# Shaping a nanobody against ribosomal protein uS19

The target is uS19, a protein of the small ribosomal subunit.

Target sequence: MSRSVWKGPFVDAYVLKKAAAVRESGRNEVIKIWSRRSTILPQFVGLTFGVYNGQKHIPVNVTEDMIGQKFGEYSPTRTYYGHAADKKAKRK

The binder is a 118-residue nanobody, numbered sequentially rather than by an antibody scheme.

Starting sequence: QVQLVETGGGLVQAGGSLRLSCATSGFTISGAIPGWYRQAPGKERELVASIDFFGYTYYADSVKGRFTISRDNAKNTISLEMNSLKPDDTAVYYCNIVIFRGGASHNWGQGTQVTVSS

The site on the target combines loop residues (Pro9 to Val11, Thr39 to Leu41, Val45, Ile67 to Gln69) with helical ones (Leu16, Arg23, Pro42, Gln43, Glu64 to Met66). The nanobody meets it with all three binding loops, CDR1 to CDR3, and some framework.

All structures and outcomes here are computed, not measured. Each variant places substitutions in the best nanobody so far, called the template, and is compared with it.

## Variant 1

Can we order G31L with Y58R without worrying about losing binding? No, predicted binding drops.

In CDR2, Tyr58 lies against the target's Arg23, Pro42, Gln43 and Val45, while CDR1's Gly31 only grazes target Pro9. Arginine would replace a broad ring with a positive charge near Arg23, which may be unfavorable. The variant has no reliable pose, however, and either substitution could be responsible.

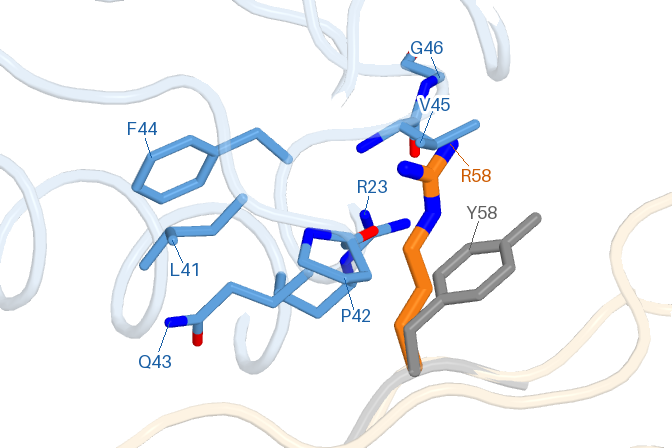
Y58R overlaid on the template's pose near Arg23, Pro42 and Gln43, with the old side chain gray, the new one orange and target residues blue. Dashes in these pictures mark polar contacts in a single prediction; some don't hold up in repeat predictions, and the text doesn't count them.

## Variant 2

Is the variant with F53A, Y56H, T57V and G102S a stronger binder than the template? No, it is predicted to be weaker.

Phe53 covers the target's Pro9 and Leu41, and Tyr56 rests on its Gln43. Binder positions 57 and 102 make little or no contact. Alanine's lone methyl group cannot fill a ring's space, which may be why no convincing complex emerges.

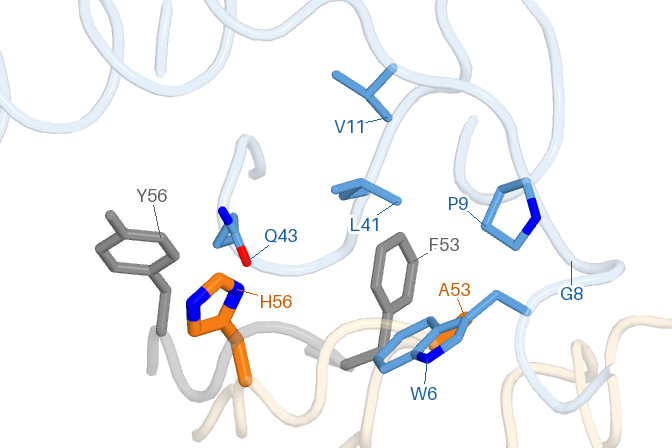
F53A and Y56H near target Pro9, Leu41 and Gln43.

## Variant 3

Does combining G31S, F54L, Y58A and F100Y gain or lose affinity? It loses affinity in the prediction.

Three of the binder's contacting rings change together: Phe54 on target Leu16, Tyr58 around target Pro42, and CDR3's Phe100 on target Gly8, Pro9, Thr39 and Gly68. Shrinking the first two plausibly removes nonpolar contact, but the placement becomes too uncertain to check.

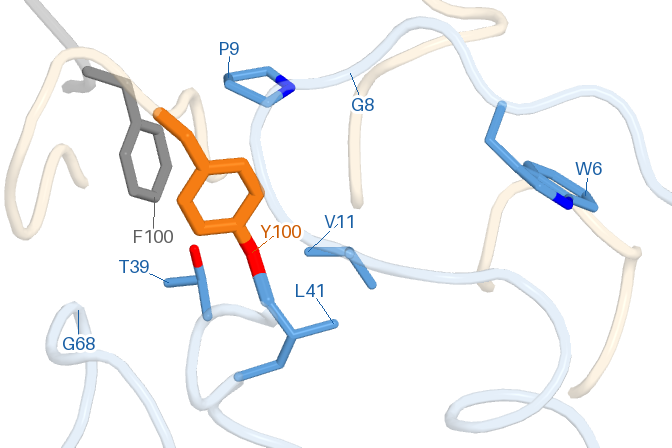
F100Y near target Pro9, Thr39 and Gly68.

## Variant 4

Do G31Q, D52N, F100D and R101I compromise binding? Yes, the modelled binding suffers.

The binder's Asp52 hydrogen-bonds to target Gln43, something asparagine could in principle also do, and positions 31 and 101 are peripheral. The likeliest trouble is aspartate in Phe100's place, since burying a charge is costly. With no trustworthy pose, that remains an inference.

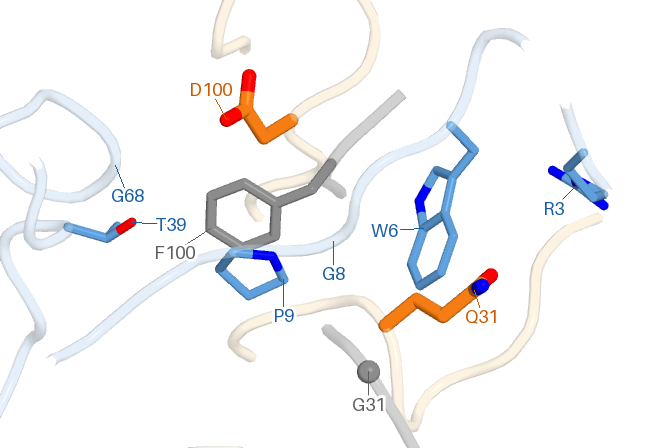
F100D and G31Q overlaid on the template's pose near target Pro9, Thr39 and Gly68.

## Variant 5

Would F53L with F100I help or hurt the interaction? The pair is expected to hurt.

Both phenylalanines press on the target's Pro9. Their replacements are still hydrophobic, yet the nanobody finds no dependable orientation. Greasiness alone seems insufficient: at least one position may need the reach of a flat ring, a shape that stacks well on proline.

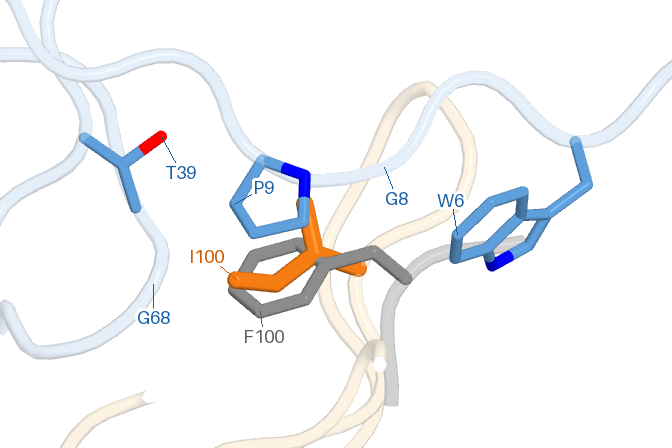
F100I overlaid on the template's pose near target Pro9, Thr39 and Gly68.

## Variant 6

Is it true that F54L, F100Y, A104F and S105T would impair recognition? True, according to the prediction.

In CDR3, Ala104 sits against target Gly68, where a phenyl ring might crowd the backbone, while Ser105 has no lasting contact. The binder's rings at 54 and 100 also change. The resulting pose is unreliable, so we cannot separate these effects.

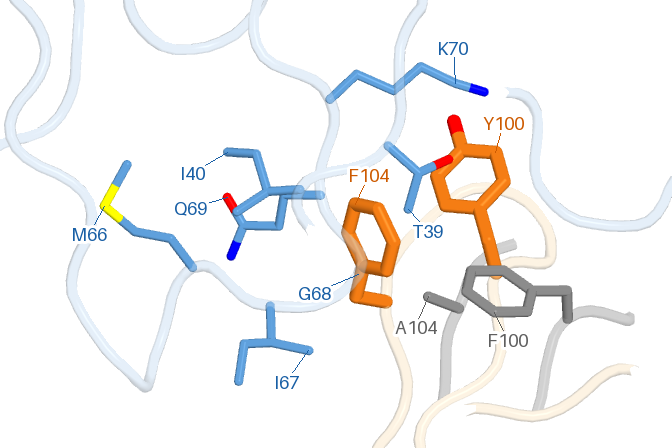
F100Y and A104F overlaid on the template's pose near target Thr39, Gly68 and Gln69.

## Variant 7

Can we order S50G with Y56F without risking binding? Yes, binding is predicted to improve, and this becomes the template.

Both CDR2 positions actually touch less. Ser50 leaned on target Pro42, which glycine only brushes. Tyr56 leaned on target Gln43, whereas phenylalanine just skims Gln43 and Leu16.

Elsewhere, the binder's Ile33 gains target Ile67 and Phe54 gains target Val11, though Phe100 loses Gly8. Trimming two polar groups may let the nonpolar surfaces settle closer together.

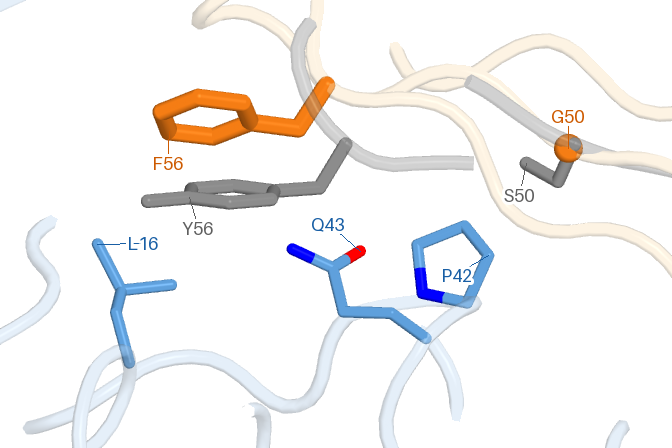
Y56F and S50G near target Leu16, Pro42 and Gln43.

## Variant 8

Is the variant with F54D and A104F stronger than the new template? No, it is computed to be much weaker.

Phe54 now covers the target's Val11 and Leu16, which offer an aspartate no compensation for shedding its water. A bulky ring also replaces the small Ala104 beside target Gly68. Either could explain the lack of a credible pose.

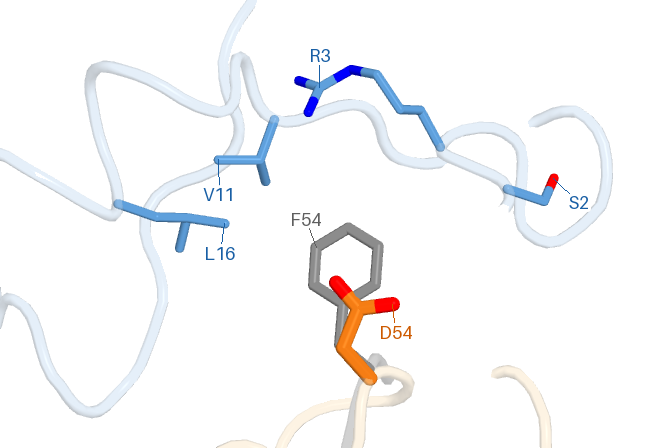
F54D overlaid on the template's pose near target Val11 and Leu16.

## Variant 9

Do F53W, A104P, S105T and H106R gain or lose affinity? They gain predicted affinity, and all four are carried forward.

Trp53 keeps phenylalanine's hold on target Pro9 and Leu41, and its larger ring adds Val11 and Thr39. Pro104 extends alanine's contact from target Gly68 to Gln69 and may stiffen CDR3. His106 hydrogen-bonded to the backbone of target Ile67, and the longer Arg106 reaches that of Glu64 too. Position 105 still has no stable partner. The credit belongs to the set.

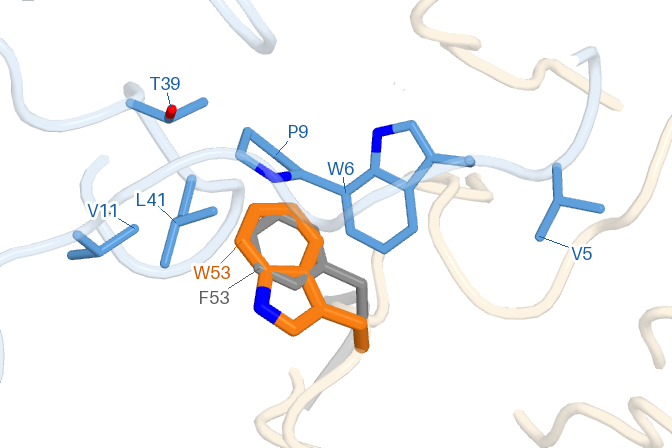
F53W near target Pro9, Val11, Thr39 and Leu41.

## Variant 10

Do G31S, I33L, F100Y and R106S compromise binding? Yes, and severely in the prediction.

Serine is probably too short for Arg106's bonds to the target backbone. Leucine changes the branching of Ile33, which bridges target Pro42 and Ile67, and binder positions 31 and 100 each gain a hydroxyl near target Pro9. No well-defined complex remains to tell us which matters most.

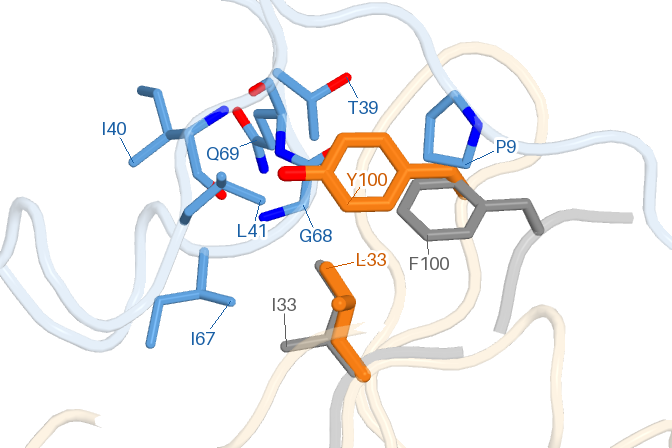
F100Y and I33L overlaid on the template's pose near target Pro9, Thr39 and Ile67.

## Variant 11

Would P104Q with R106N help or hurt? The calculation says it would hurt greatly.

Pro104 rests on target Gly68 and Gln69, while Arg106 bonds to the backbone of target Glu64 and Ile67. Glutamine gives up proline's rigidity, and asparagine lacks arginine's reach and charge. That may loosen CDR3's grip, although the pose is too doubtful to show it.

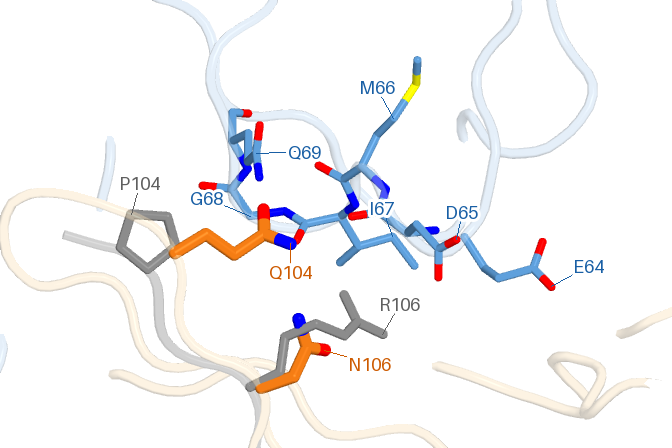
P104Q and R106N overlaid on the template's pose near target Glu64 to Gln69.

## Variant 12

Is it true that Y58W with F100Y would impair recognition? True, predicted recognition declines.

Here the new contacts can be read. Trp58 keeps tyrosine's contacts with target Pro42, Gln43 and Val45 and adds a hydrogen bond to the Val45 backbone. Tyr100 stays on target Pro9 and Gly68 and bonds to the Gly68 backbone, but gives up Thr39.

The binder's Trp53 also loses Thr39, and Phe54 loses target Val11. The new hydrogen bonds apparently do not repay the lost packing.

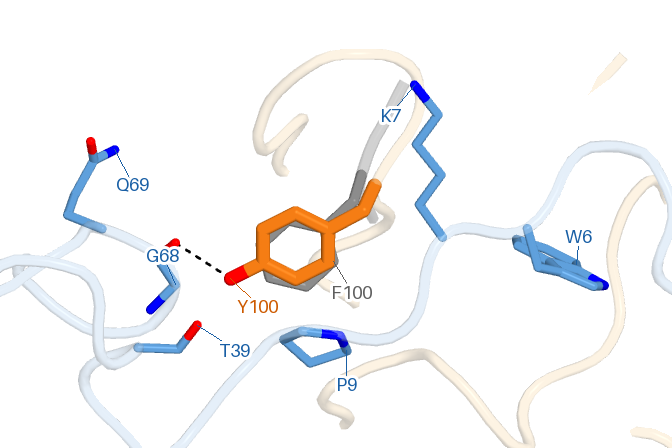
F100Y near target Pro9, Thr39 and Gly68.

## Variant 13

Can we order G31P with A32S and expect to keep binding? Yes, modelled binding improves, and the pair joins the template.

Gly31 hardly reached target Pro9, whereas proline nestles against both Gly8 and Pro9 and may restrain CDR1. Binder position 32 makes no persistent contact before or after, and Trp53 slips off target Thr39. Proline is the more obvious contributor, but it is not tested alone.

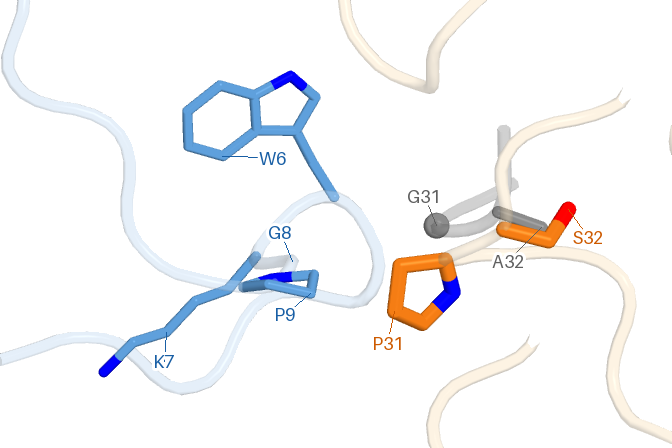
G31P and A32S near target Gly8 and Pro9.

## Variant 14

Does the variant with P31N, G50R, W53L and F54V bind more strongly than the template? No, far more weakly by prediction.

The binder's Pro31, Trp53 and Phe54 together cover target Gly8, Pro9, Val11 and Leu41. The variant makes the first polar, shrinks the other two, and puts a long, charged side chain beside target Pro42. Stripped packing and crowding could both explain why it finds no clear position.

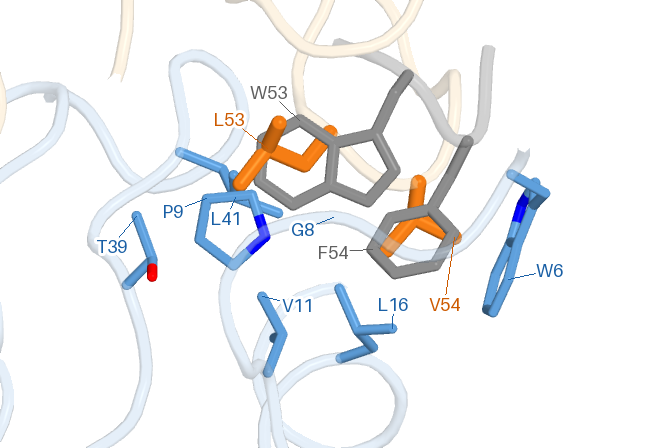
W53L and F54V overlaid on the template's pose near target Pro9, Val11 and Leu41.

## Variant 15

Does F54L with F56D gain or lose affinity? It loses a great deal of predicted affinity.

In this template, Phe54 contacts target Val11 and Leu41, and Phe56 contacts target Leu16 and Gln43. Removing both rings and setting a charge beside Leu16 probably spoils this largely nonpolar patch. The complex cannot be modelled with any assurance.

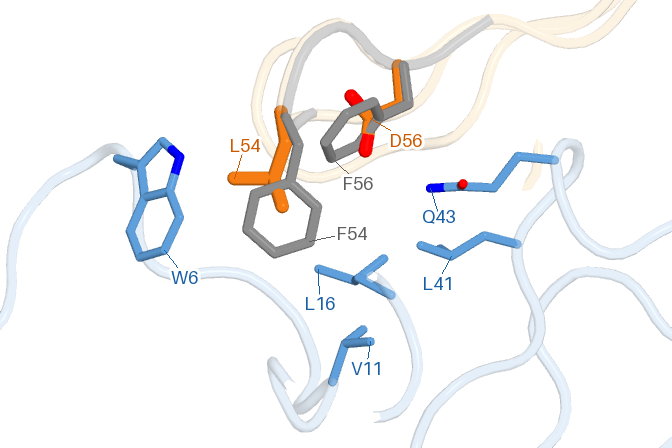
F54L and F56D overlaid on the template's pose near target Val11, Leu16 and Gln43.

## Variant 16

Does P31L with G50W compromise binding? Yes, the computed loss is large.

Leucine gives up the compact ring that Pro31 sets against target Gly8 and Pro9. Tryptophan brings the largest side chain to a spot near target Pro42 where glycine has none. A clash is plausible, though there is no firm pose to confirm it.

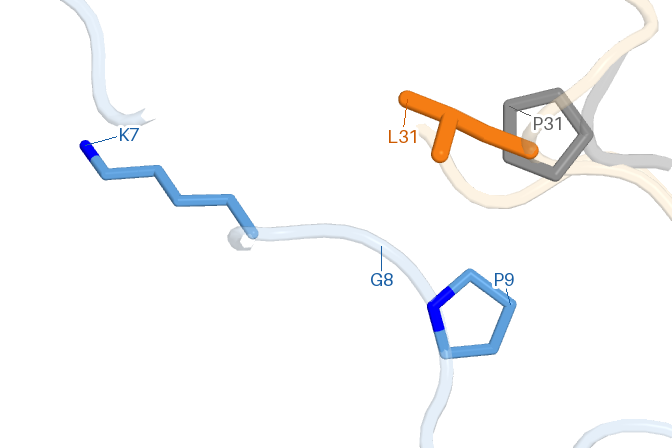
P31L near target Gly8 and Pro9.

## Variant 17

Would F100Y with P104F help or hurt? It is predicted to hurt badly.

Phe100 and Pro104 both lie against target Gly68, and both replacements add bulk there, so overcrowding may be why no reliable placement results. Every variant with Tyr100 or Phe104 has fallen behind, though always with other substitutions present.

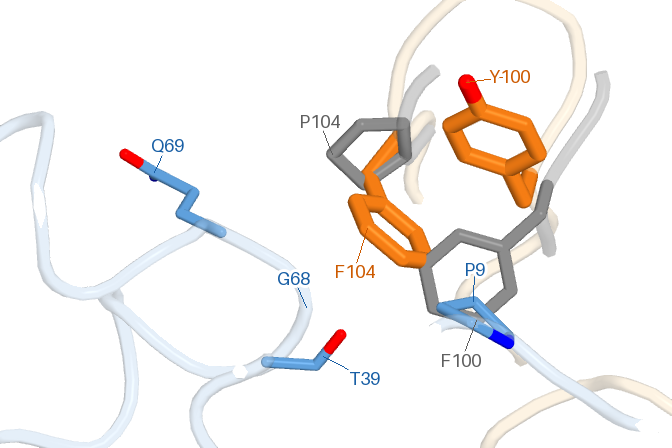
F100Y and P104F near target Pro9, Thr39, Gly68 and Gln69.

## Variant 18

Is it true that D52A with V98I would impair recognition? Not true: predicted recognition improves, and both are kept.

Asp52, which began hydrogen-bonded to target Gln43, now simply lies against Leu41. Alanine keeps that contact without a charge beside a nonpolar side chain. In CDR3, Val98 only skirted target Ile67 and Gly68, while the longer isoleucine packs against Ile67.

The binder's Leu47 gains target Pro42 and Trp53 gains Phe10 and Thr39, although Pro31 and Trp53 release Gly8. A better nonpolar fit is the likely reason, with neither substitution isolated.

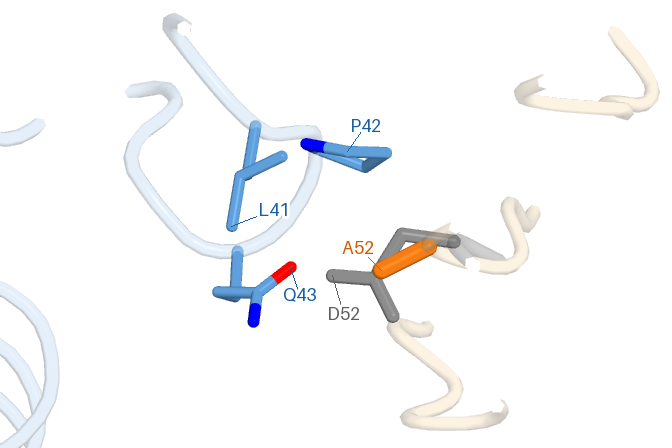
D52A near target Leu41, Pro42 and Gln43.

## The resulting nanobody

Variant 18 is the best design overall, with a confidently modelled interface and far better predicted binding than the start. It carries G31P, A32S, S50G, D52A, F53W, Y56F, V98I, A104P, S105T and H106R.

Final sequence: QVQLVETGGGLVQAGGSLRLSCATSGFTISPSIPGWYRQAPGKERELVAGIAWFGFTYYADSVKGRFTISRDNAKNTISLEMNSLKPDDTAVYYCNIIIFRGGPTRNWGQGTQVTVSS

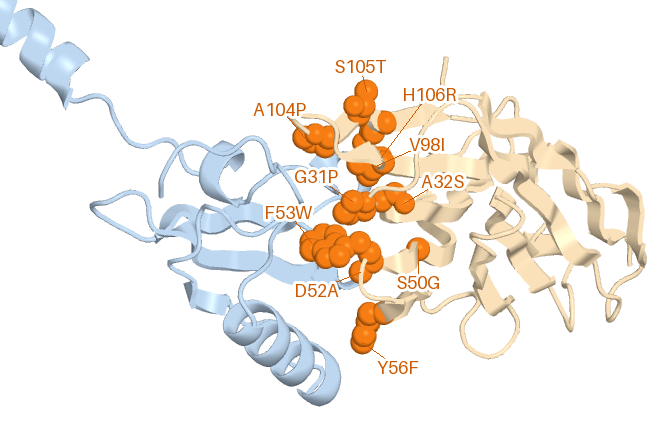
The whole final complex, with the target pale blue, the binder pale orange and side chains that differ from the start as orange spheres.

## What does uS19 want from a binder?

The predictions favor aromatic cover for the target's Pro9, Val11, Leu16, Thr39 and Leu41, supplied by the binder's Trp53, Phe54 and Phe100. Phe56 and Tyr58 extend that cover to target Gln43 and Pro42.

Around those rings, they favor compact residues: proline at binder positions 31 and 104, glycine at 50 and alanine at 52. Isoleucines at 33 and 98 suit target Ile67.

At the target's acidic Glu64 and Asp65, they favor a long hydrogen-bond donor, Arg106, which ends up bonded to the backbone of both and of Ile67. Framework Tyr37 and Leu47 also meet Glu64, with Leu47 adding a backbone hydrogen bond.

Since substitutions always came in groups, the cautions are inferences. The predictions disfavor shrinking the contacting rings or replacing them with charges, adding bulk at 50 or 104, shortening 106, and trading packing for hydrogen bonds at 58 and 100.